# Reshaping a nanobody against a death-on-curing toxin

The target was a type II toxin-antitoxin system toxin of the death-on-curing family, from Gammaproteobacteria: MNYVLLSVDHVIAVHDYILDTHELQGFAGGKSLDGALGRVENRLNYGLIQDVYSLAASYAAAISQARCFNDGNKRTAFQVMDLLLELNNASMDWEIESVGQKIIMLAQTKIDEEEFANWLRKEATKRSS

The starting binder was a 124-residue nanobody: QVQLVESGGGLVQPGGSLRLSCAASGFTNRIYALGWFRQDPGKEREFVAALNWKGDKTAYADSVKGRFTISRDNAKNTLYLQMNNPKPEDTAVYYCARILGPSLNPADYLKIYWGQGTQVTVSS

Co-folded model of the target and the binder:
């Protein structure tokens, strides 16, 4: 399976688009977006990502947990995940409160990447039915 | 469920004006841009203008800057292209587009959904 992937530059650009004017642009110290996305790509290359929902969950986890930006990490994680899903023909019709709550839980590591991917698969089935 | 329906094309004289409309539905909560492209027979589609999802940033091809204006009406979910002072070289089929990508720079466009097109003819 070949997926359309999002680069570090794409993620930065999404982040810059979603930030409000009063929020702090730029990177927080001590974290690497390159490193976070590199791990996603390695998992894909070694066959550890089974479908587009696992891929989307990996991006969401990487961005929300690495906290590479000063502001907007969770919002960026959501928007990158949503864009990735649509680019790979798996667009979602979200209930905003539900996806917001799940992203928060993922960022806080209260659910893991696979639990989040399973939730995505269930949401996709509800929409398709 | 992206749907793009253009209208407003037709014949216009050089120096006149014409406004194209695009009803754009099926978009919620997404990073995207809306834009206009155009195509002459036998050529590739050419970028004309784009507007980001917030509506606060625009981009224009150099050939139309100062003459064409992109805008939208959020209440009507409608994108516009105001074509002032059209020239014969502006004759083309104009396509409304929904653009997936992280910026308004055409080099960053990752996926484009196309409308059906509307013919604009600028007669000399």
């Amino acid at each position: 399976m070949n997926y359309v992937l999002l680069s570090v530059d794409h993620v930065i650009a999404v982040h810059d688009y979603i930030l409000d004017t009063h929020e702090l642009q730029g990177f927080a110290g001590g974290k690497s977006l390159d490193g976070a996305l590199g791990r996603v790509e390695n998992r894909l290359n070694y066959g550890l990502i089974q479908d587009v929902y696992s891929l989307a969950a990996s991006y969401a986890a990487a961005i929300s947990q690495a906290r590479c930006f000063n502001d907007g990490n969770k919002r960026t994680a959501f928007q990158v995940m949503d864009l990735l899903l649509e680019l790979n023909n798996a667009s979602m019709d979200w209930e905003i409160e539900s996806v917001g709550q799940k992203i928060i839980m993922l960022a806080q590591t209260k659910i893991d990447e696979e639990e989040f991917a399973n939730w995505l698969r269930k949401e996709a089935t509800k929409r398709s039915s | 469920q992206v749907q793009l329906v253009e209208s407003g094309g037709g014949l216009v004289q050089p120096g006149g004006s014409l406004r194209l409309s695009c009803a754009a539905s099926g978009f919620t909560n997404r990073i995207y841009a809306l834009g206009w492209f155009r195509q002459d027979p036998g050529k590739e589609r050419e970028f004309v203008a784009a507007l980001n999802w917030k509506g606060d940033k625009t981009a224009y091809a150099d050939s139309v800057k100062g003459r064409f204006t992109i805008s939208r009406d959020n209440a009507k979910n409608t994108l516009y292209l105001q074509m002032n002072n059209p020239k014969p070289e502006d004759t083309a089929v104009y396509y409304c587009a929904r653009i997936l990508g992280p910026s308004l720079n055409p080099a960053d466009y990752l996926k484009i959904y196309w409308g059906q097109g509307t013919q604009v003819t600028v007669s000399s």

The site centered on two helical stretches of the target, one carrying H10, A13, V14 and Y17, the other Q79, D82, L83, E86 and L87. Loop residues such as L19, N89 and M92 lay around them.

The structures and binding effects described here were computed, not measured. Positions run sequentially along each chain, without a special antibody numbering scheme.

## 1. Positions 98 and 102

What replacing R with E at position 98 and P with D at position 102 did, basically, was sharply reduce predicted binding. In the starting CDR3, R98 formed a salt bridge with target E86, and P102 rested against target H10 and A13. The candidate had no reliable binding pose. Charge repulsion near E86 and an acid in place of a nonpolar ring were both plausible causes.

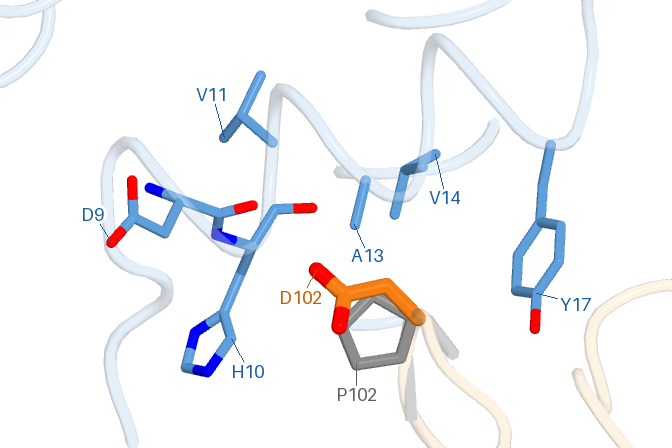
P to D at position 102, overlaid on the earlier pose near target H10, A13 and Y17, with the old side chain gray, the new one orange and target residues blue. The close-ups each come from a single predicted structure, whose polar contacts are dashed; the text counts only contacts that most of the models share.

## 2. Positions 30 and 110

With R to W at position 30 and L to S at position 110, the binder was a far weaker predicted hit than the working design, still the original. R30, in CDR1, had formed salt bridges with target D82 and E86 and hydrogen-bonded to the M92 backbone, while CDR3's L110 lay against target L87. The candidate could not be placed with confidence. Tryptophan lacks arginine's charge and serine offers little hydrophobic surface, so either may have hurt.

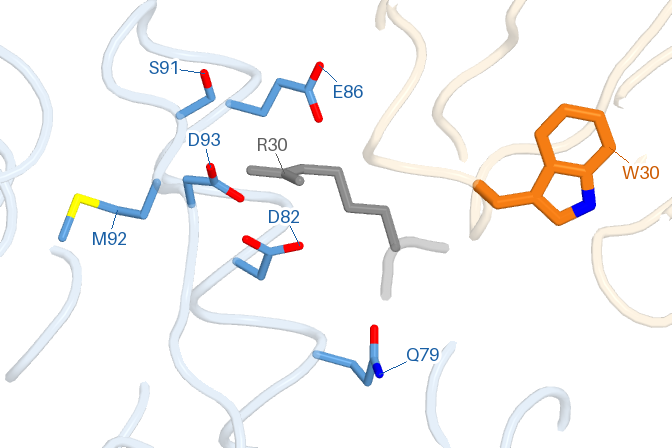
R to W at position 30, overlaid on the earlier pose beside target D82, E86 and M92.

## 3. Positions 29 and 103

The variant with N to S at position 29 and S to F at position 103 was predicted to bind better. Position 29 loosened its contact with target I96. Position 103, which had only grazed target Y17, now laid an aromatic ring against H10 and A13, and binder K54 and P102 gained packing with Y17. Fuller coverage of this helix was a plausible explanation, though neither replacement was tested alone. Both entered the working design.

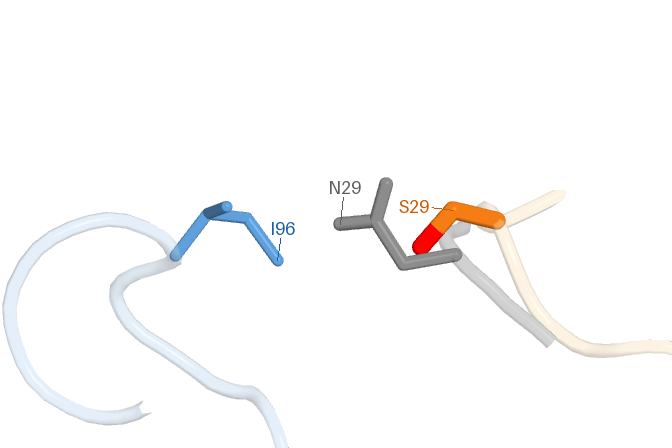
N to S at position 29, beside target I96.

## 4. Positions 52 and 103

Changing N to P at position 52 and F to T at position 103 reduced predicted binding. In CDR2, proline kept asparagine's contact with target Y17. Threonine only brushed A13 and Y17, giving up the ring's packing on H10 and A13. Binder R30 also shifted, losing its salt bridges while reaching target F78. The smaller side chain at 103 was a suspect, but the changes spread well beyond it.

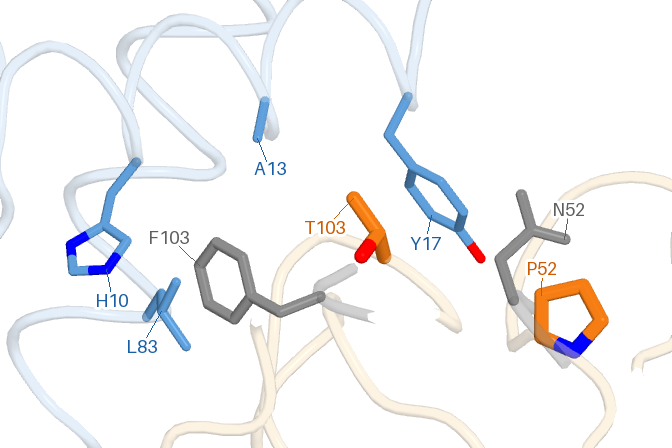
F to T at position 103 and N to P at position 52, with target H10, A13 and Y17.

## 5. Position 101

G to D at position 101 made a much weaker predicted hit than the working design. This CDR3 glycine had sat just within reach of target L83, and with aspartate no dependable pose emerged. A charged group would be poorly suited to that hydrophobic neighbor, and the loop may also have needed glycine's backbone freedom.

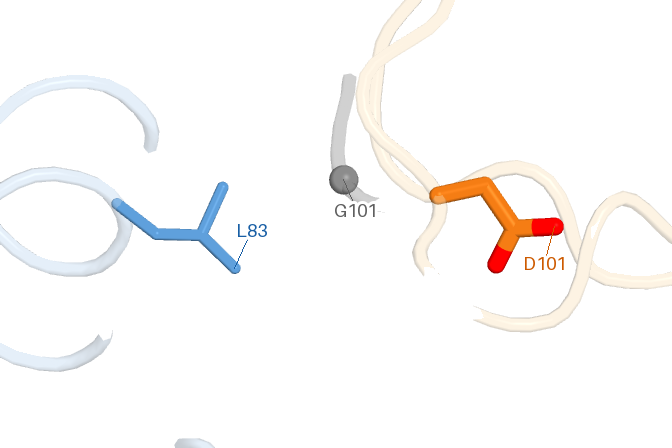
G to D at position 101, beside target L83.

## 6. Positions 30 and 52

The variant with R to S at position 30 and N to D at position 52 bound better in the prediction. Serine traded arginine's salt bridges for hydrogen bonds to the same target acids, D82 and E86. Its neighbors joined in, binder T28 bonding to E86 and S29 to D82. D52 stayed against target Y17.

A short side chain may have let CDR1 settle closer and present a row of hydroxyls to the acids, although D52 could also have contributed. Both replacements were carried forward.

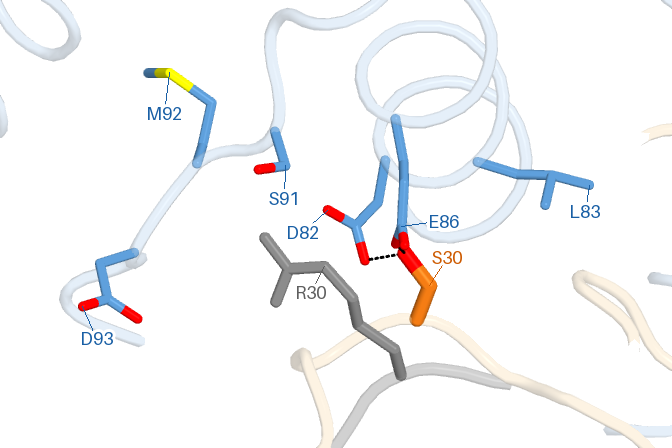
R to S at position 30, with target D82, E86 and M92.

## 7. Positions 30 and 110

What S to M at position 30 and L to F at position 110 did was cut predicted binding steeply. Methionine, lacking a hydroxyl, made no lasting target contact, and binder S29 lost its bond to D82. F110 kept leucine's contacts with target H10 and L87 and reached V4, while binder D108 gained a hydrogen bond to H10. These additions apparently could not offset the disruption in CDR1, though the larger ring may have had its own cost.

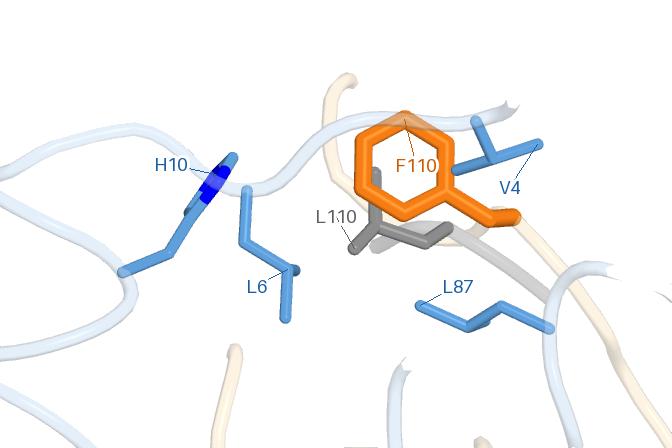
L to F at position 110, among target V4, L6, H10 and L87.

## 8. Positions 53 and 103

With W to M at position 53 and F to S at position 103, the binder was a far weaker predicted hit. W53 had packed against target Y17 and bonded to it through its own backbone, while F103 had covered H10 and A13. Neither new residue held a steady contact. Binder D52 also left Y17, and the T28 bond to target E86 and the S30 bond to D82 disappeared. This candidate alone could not show which aromatic ring mattered.

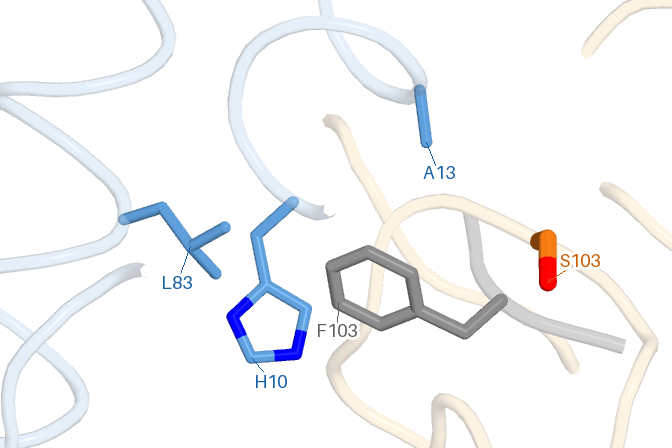
F to S at position 103, near target H10, A13 and L83.

## 9. Positions 111 and 113

The variant with K to V at position 111 and Y to K at position 113 was predicted to bind much worse. At the end of CDR3, K111 had hydrogen-bonded to target N89 and the E86 backbone, and Y113 to E86. No trustworthy pose remained. Valine's side chain cannot donate hydrogen bonds, and a lysine at 113, attractive on charge alone, may have lacked the geometry to replace tyrosine.

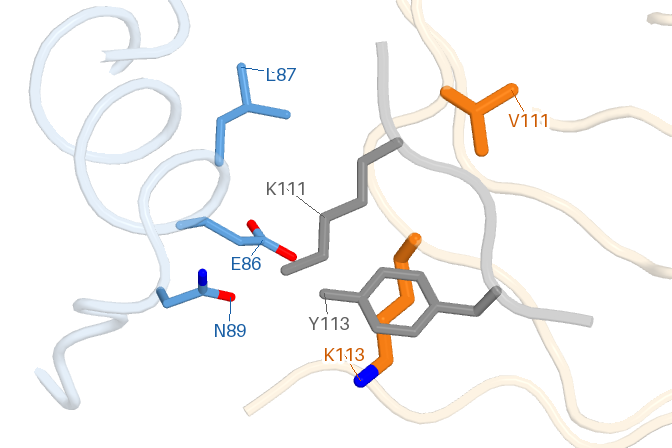
K to V at position 111 and Y to K at position 113, with target E86, L87 and N89.

## 10. Positions 100 and 101

Replacing L with I at position 100 and G with P at position 101 greatly reduced predicted binding. Leucine had spanned target L83, E86 and L87, but isoleucine lost L83, which proline only skimmed, as glycine had. Binder P102 came off target V14, and K54 lost its packing on Y17 while gaining a bond to the L19 backbone. Both new residues restrict the backbone, so they may have distorted the loop.

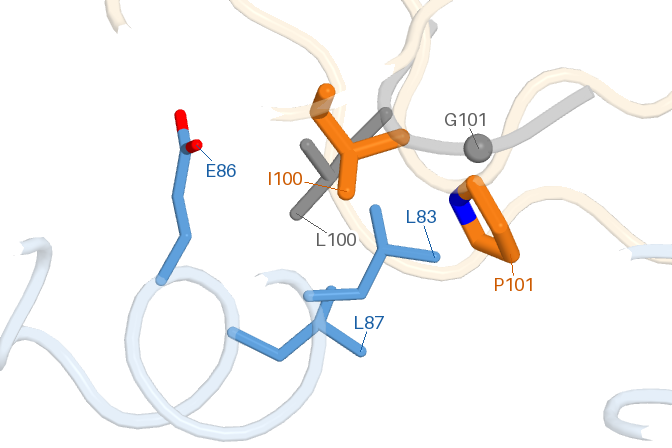
L to I at position 100 and G to P at position 101, with target L83, E86 and L87.

## 11. Positions 52 and 103

D to P at position 52 with F to S at position 103 gave a much weaker hit in the modelling. Proline still lay against target Y17, but serine abandoned H10 and A13 and merely grazed Y17. Binder P102 lost its packing on Y17, K54 its bond to that residue's backbone, and T28 its bond to E86. As in candidates 4 and 8, a small polar residue at 103 accompanied a loss, suggesting that the ring mattered.

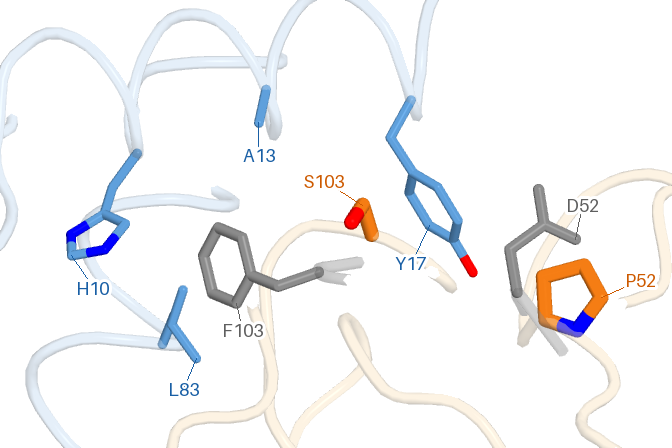
F to S at position 103 and D to P at position 52, with target H10, A13 and Y17.

## 12. Position 102

The variant with P to L at position 102 was predicted to bind far worse. Proline had nestled against target A13, V14 and Y17. Leucine reached further, packing with H10, A13, V14 and L83 and bonding to Y17 through its backbone. Yet over in CDR1, T28 and S30 lost their hydrogen bonds to the target's acids. The bulkier, more flexible residue may have shifted the whole binder, buying local contact at a distant cost.

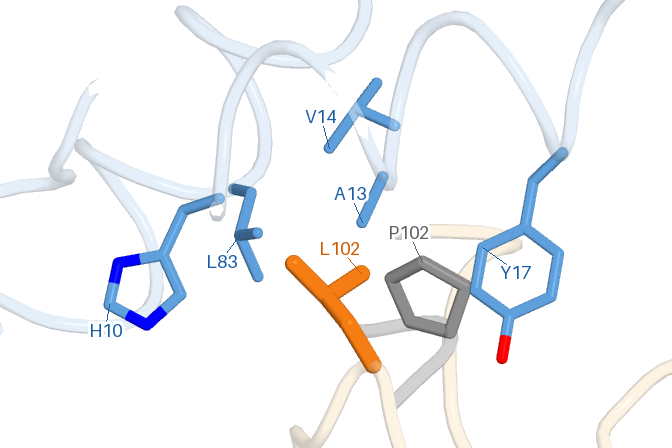
P to L at position 102, among target H10, A13, V14, Y17 and L83.

## 13. Position 100

What L to F at position 100 did, basically, was lower predicted binding. Phenylalanine met the same target residues as leucine: L83, E86 and L87. However, binder S29 lost its hydrogen bond to D82, and K111 its bond to the E86 backbone. The ring found no new partners and may have pushed these polar groups out of reach.

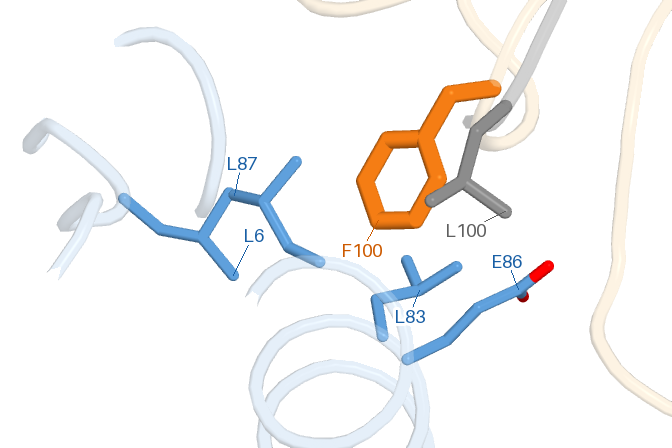
L to F at position 100, with target L83, E86 and L87.

## 14. Positions 30 and 113

With S to Y at position 30 and Y to R at position 113, the binder was a much weaker predicted hit. Y30 lay against target F78 and I96 instead of bonding to D82 and E86. R113 made no stable contact where tyrosine had bonded to E86, and binder T28 lost E86 too. Stripping that glutamate of partners probably outweighed the new hydrophobic contact.

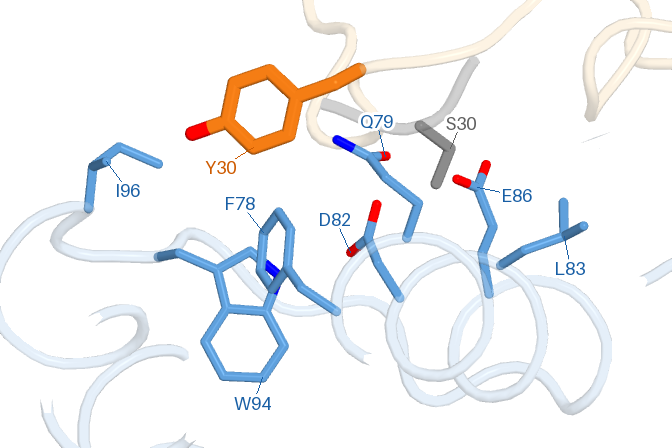
S to Y at position 30, with target F78, D82, E86 and I96.

## 15. Position 53

The variant with W to M at position 53 alone was predicted to bind better, and became the working design. Methionine made only glancing contact with target Y17, giving up tryptophan's packing and the backbone bond. Next door, though, binder K54 gained hydrogen bonds to the target backbone at I18 and L19. Removing the bulky ring may have let lysine approach the end of the helix. The result also pointed to position 103 as the likelier problem in candidate 8.

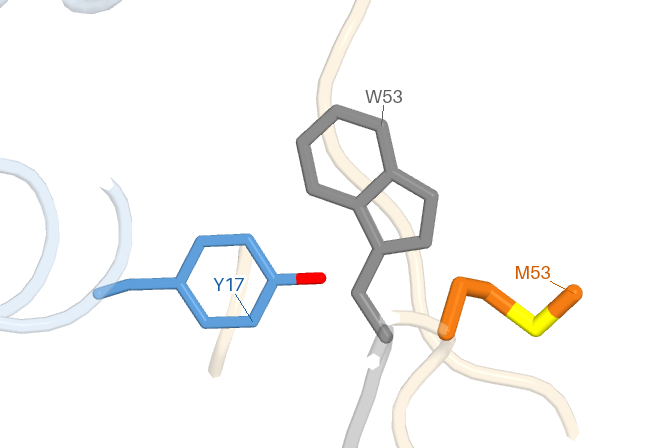
W to M at position 53, beside target Y17.

## 16. Positions 30 and 54

Changing S to R at position 30 and K to L at position 54 sharply reduced predicted binding. Arginine formed a salt bridge with target D82, but serine's bond to E86 was gone, as was binder S29's to D82. Leucine kept lysine's packing on target Y17 but none of its hydrogen bonds to Y17, I18 and L19. New packing of binder M53 on Y17 and F103 on L83 apparently did not make up for these polar losses.

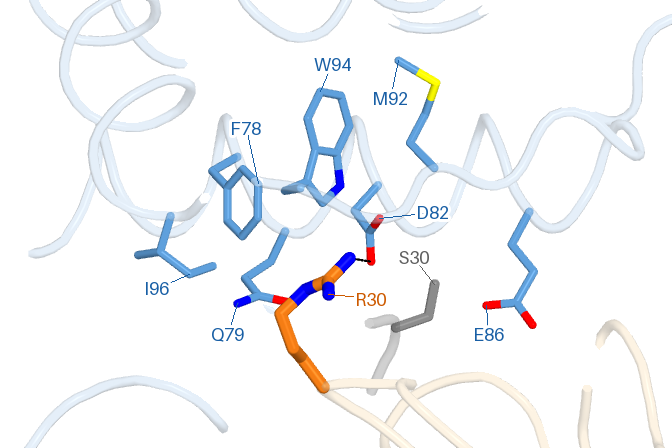
S to R at position 30, with target D82, E86 and F78.

## What this target wants from a binder

Candidate 15 was the best overall, with much stronger predicted binding than the start and a moderately confident modelled interface. It carried S29, S30, D52, M53 and F103 as replacements.

Its sequence was: QVQLVESGGGLVQPGGSLRLSCAASGFTSSIYALGWFRQDPGKEREFVAALDMKGDKTAYADSVKGRFTISRDNAKNTLYLQMNNPKPEDTAVYYCARILGPFLNPADYLKIYWGQGTQVTVSS

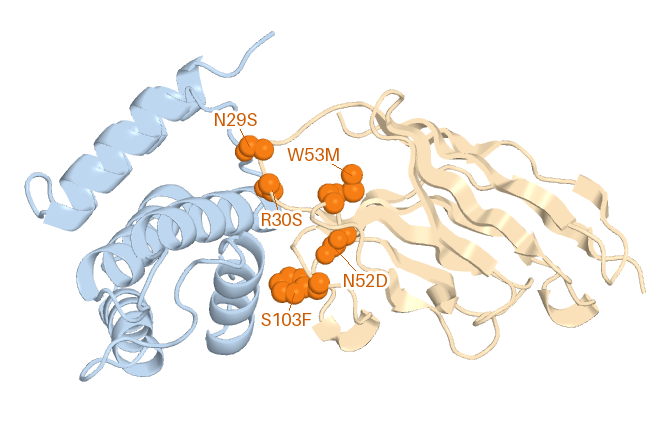
The whole final complex, with the target pale blue, the binder pale orange and side chains that differ from the start as orange spheres.

At the target's acidic D82 and E86, the predictions favored hydroxyl-bearing binder residues: small T28, S29 and S30, supported by Y113. Candidates that introduced large residues at 30 or positive ones at 113 all fared poorly, though each carried a second replacement.

Across the helical surface, they favored closely fitted nonpolar residues in CDR3: L100 on target L83 and L87, P102 on V14 and Y17, F103 on H10 and A13, and L110 on H10 and L87, with glycine kept at 101. At the edges, they favored lysines as hydrogen-bond donors, K54 to the target backbone from Y17 to L19 and K111 to N89 and the E86 backbone, with methionine preferred over tryptophan at 53.

The changes to avoid, by these predictions, were acids in the middle of CDR3, small polar residues at 103, and extra bulk at 100 or 102, which came at the expense of hydrogen bonds elsewhere.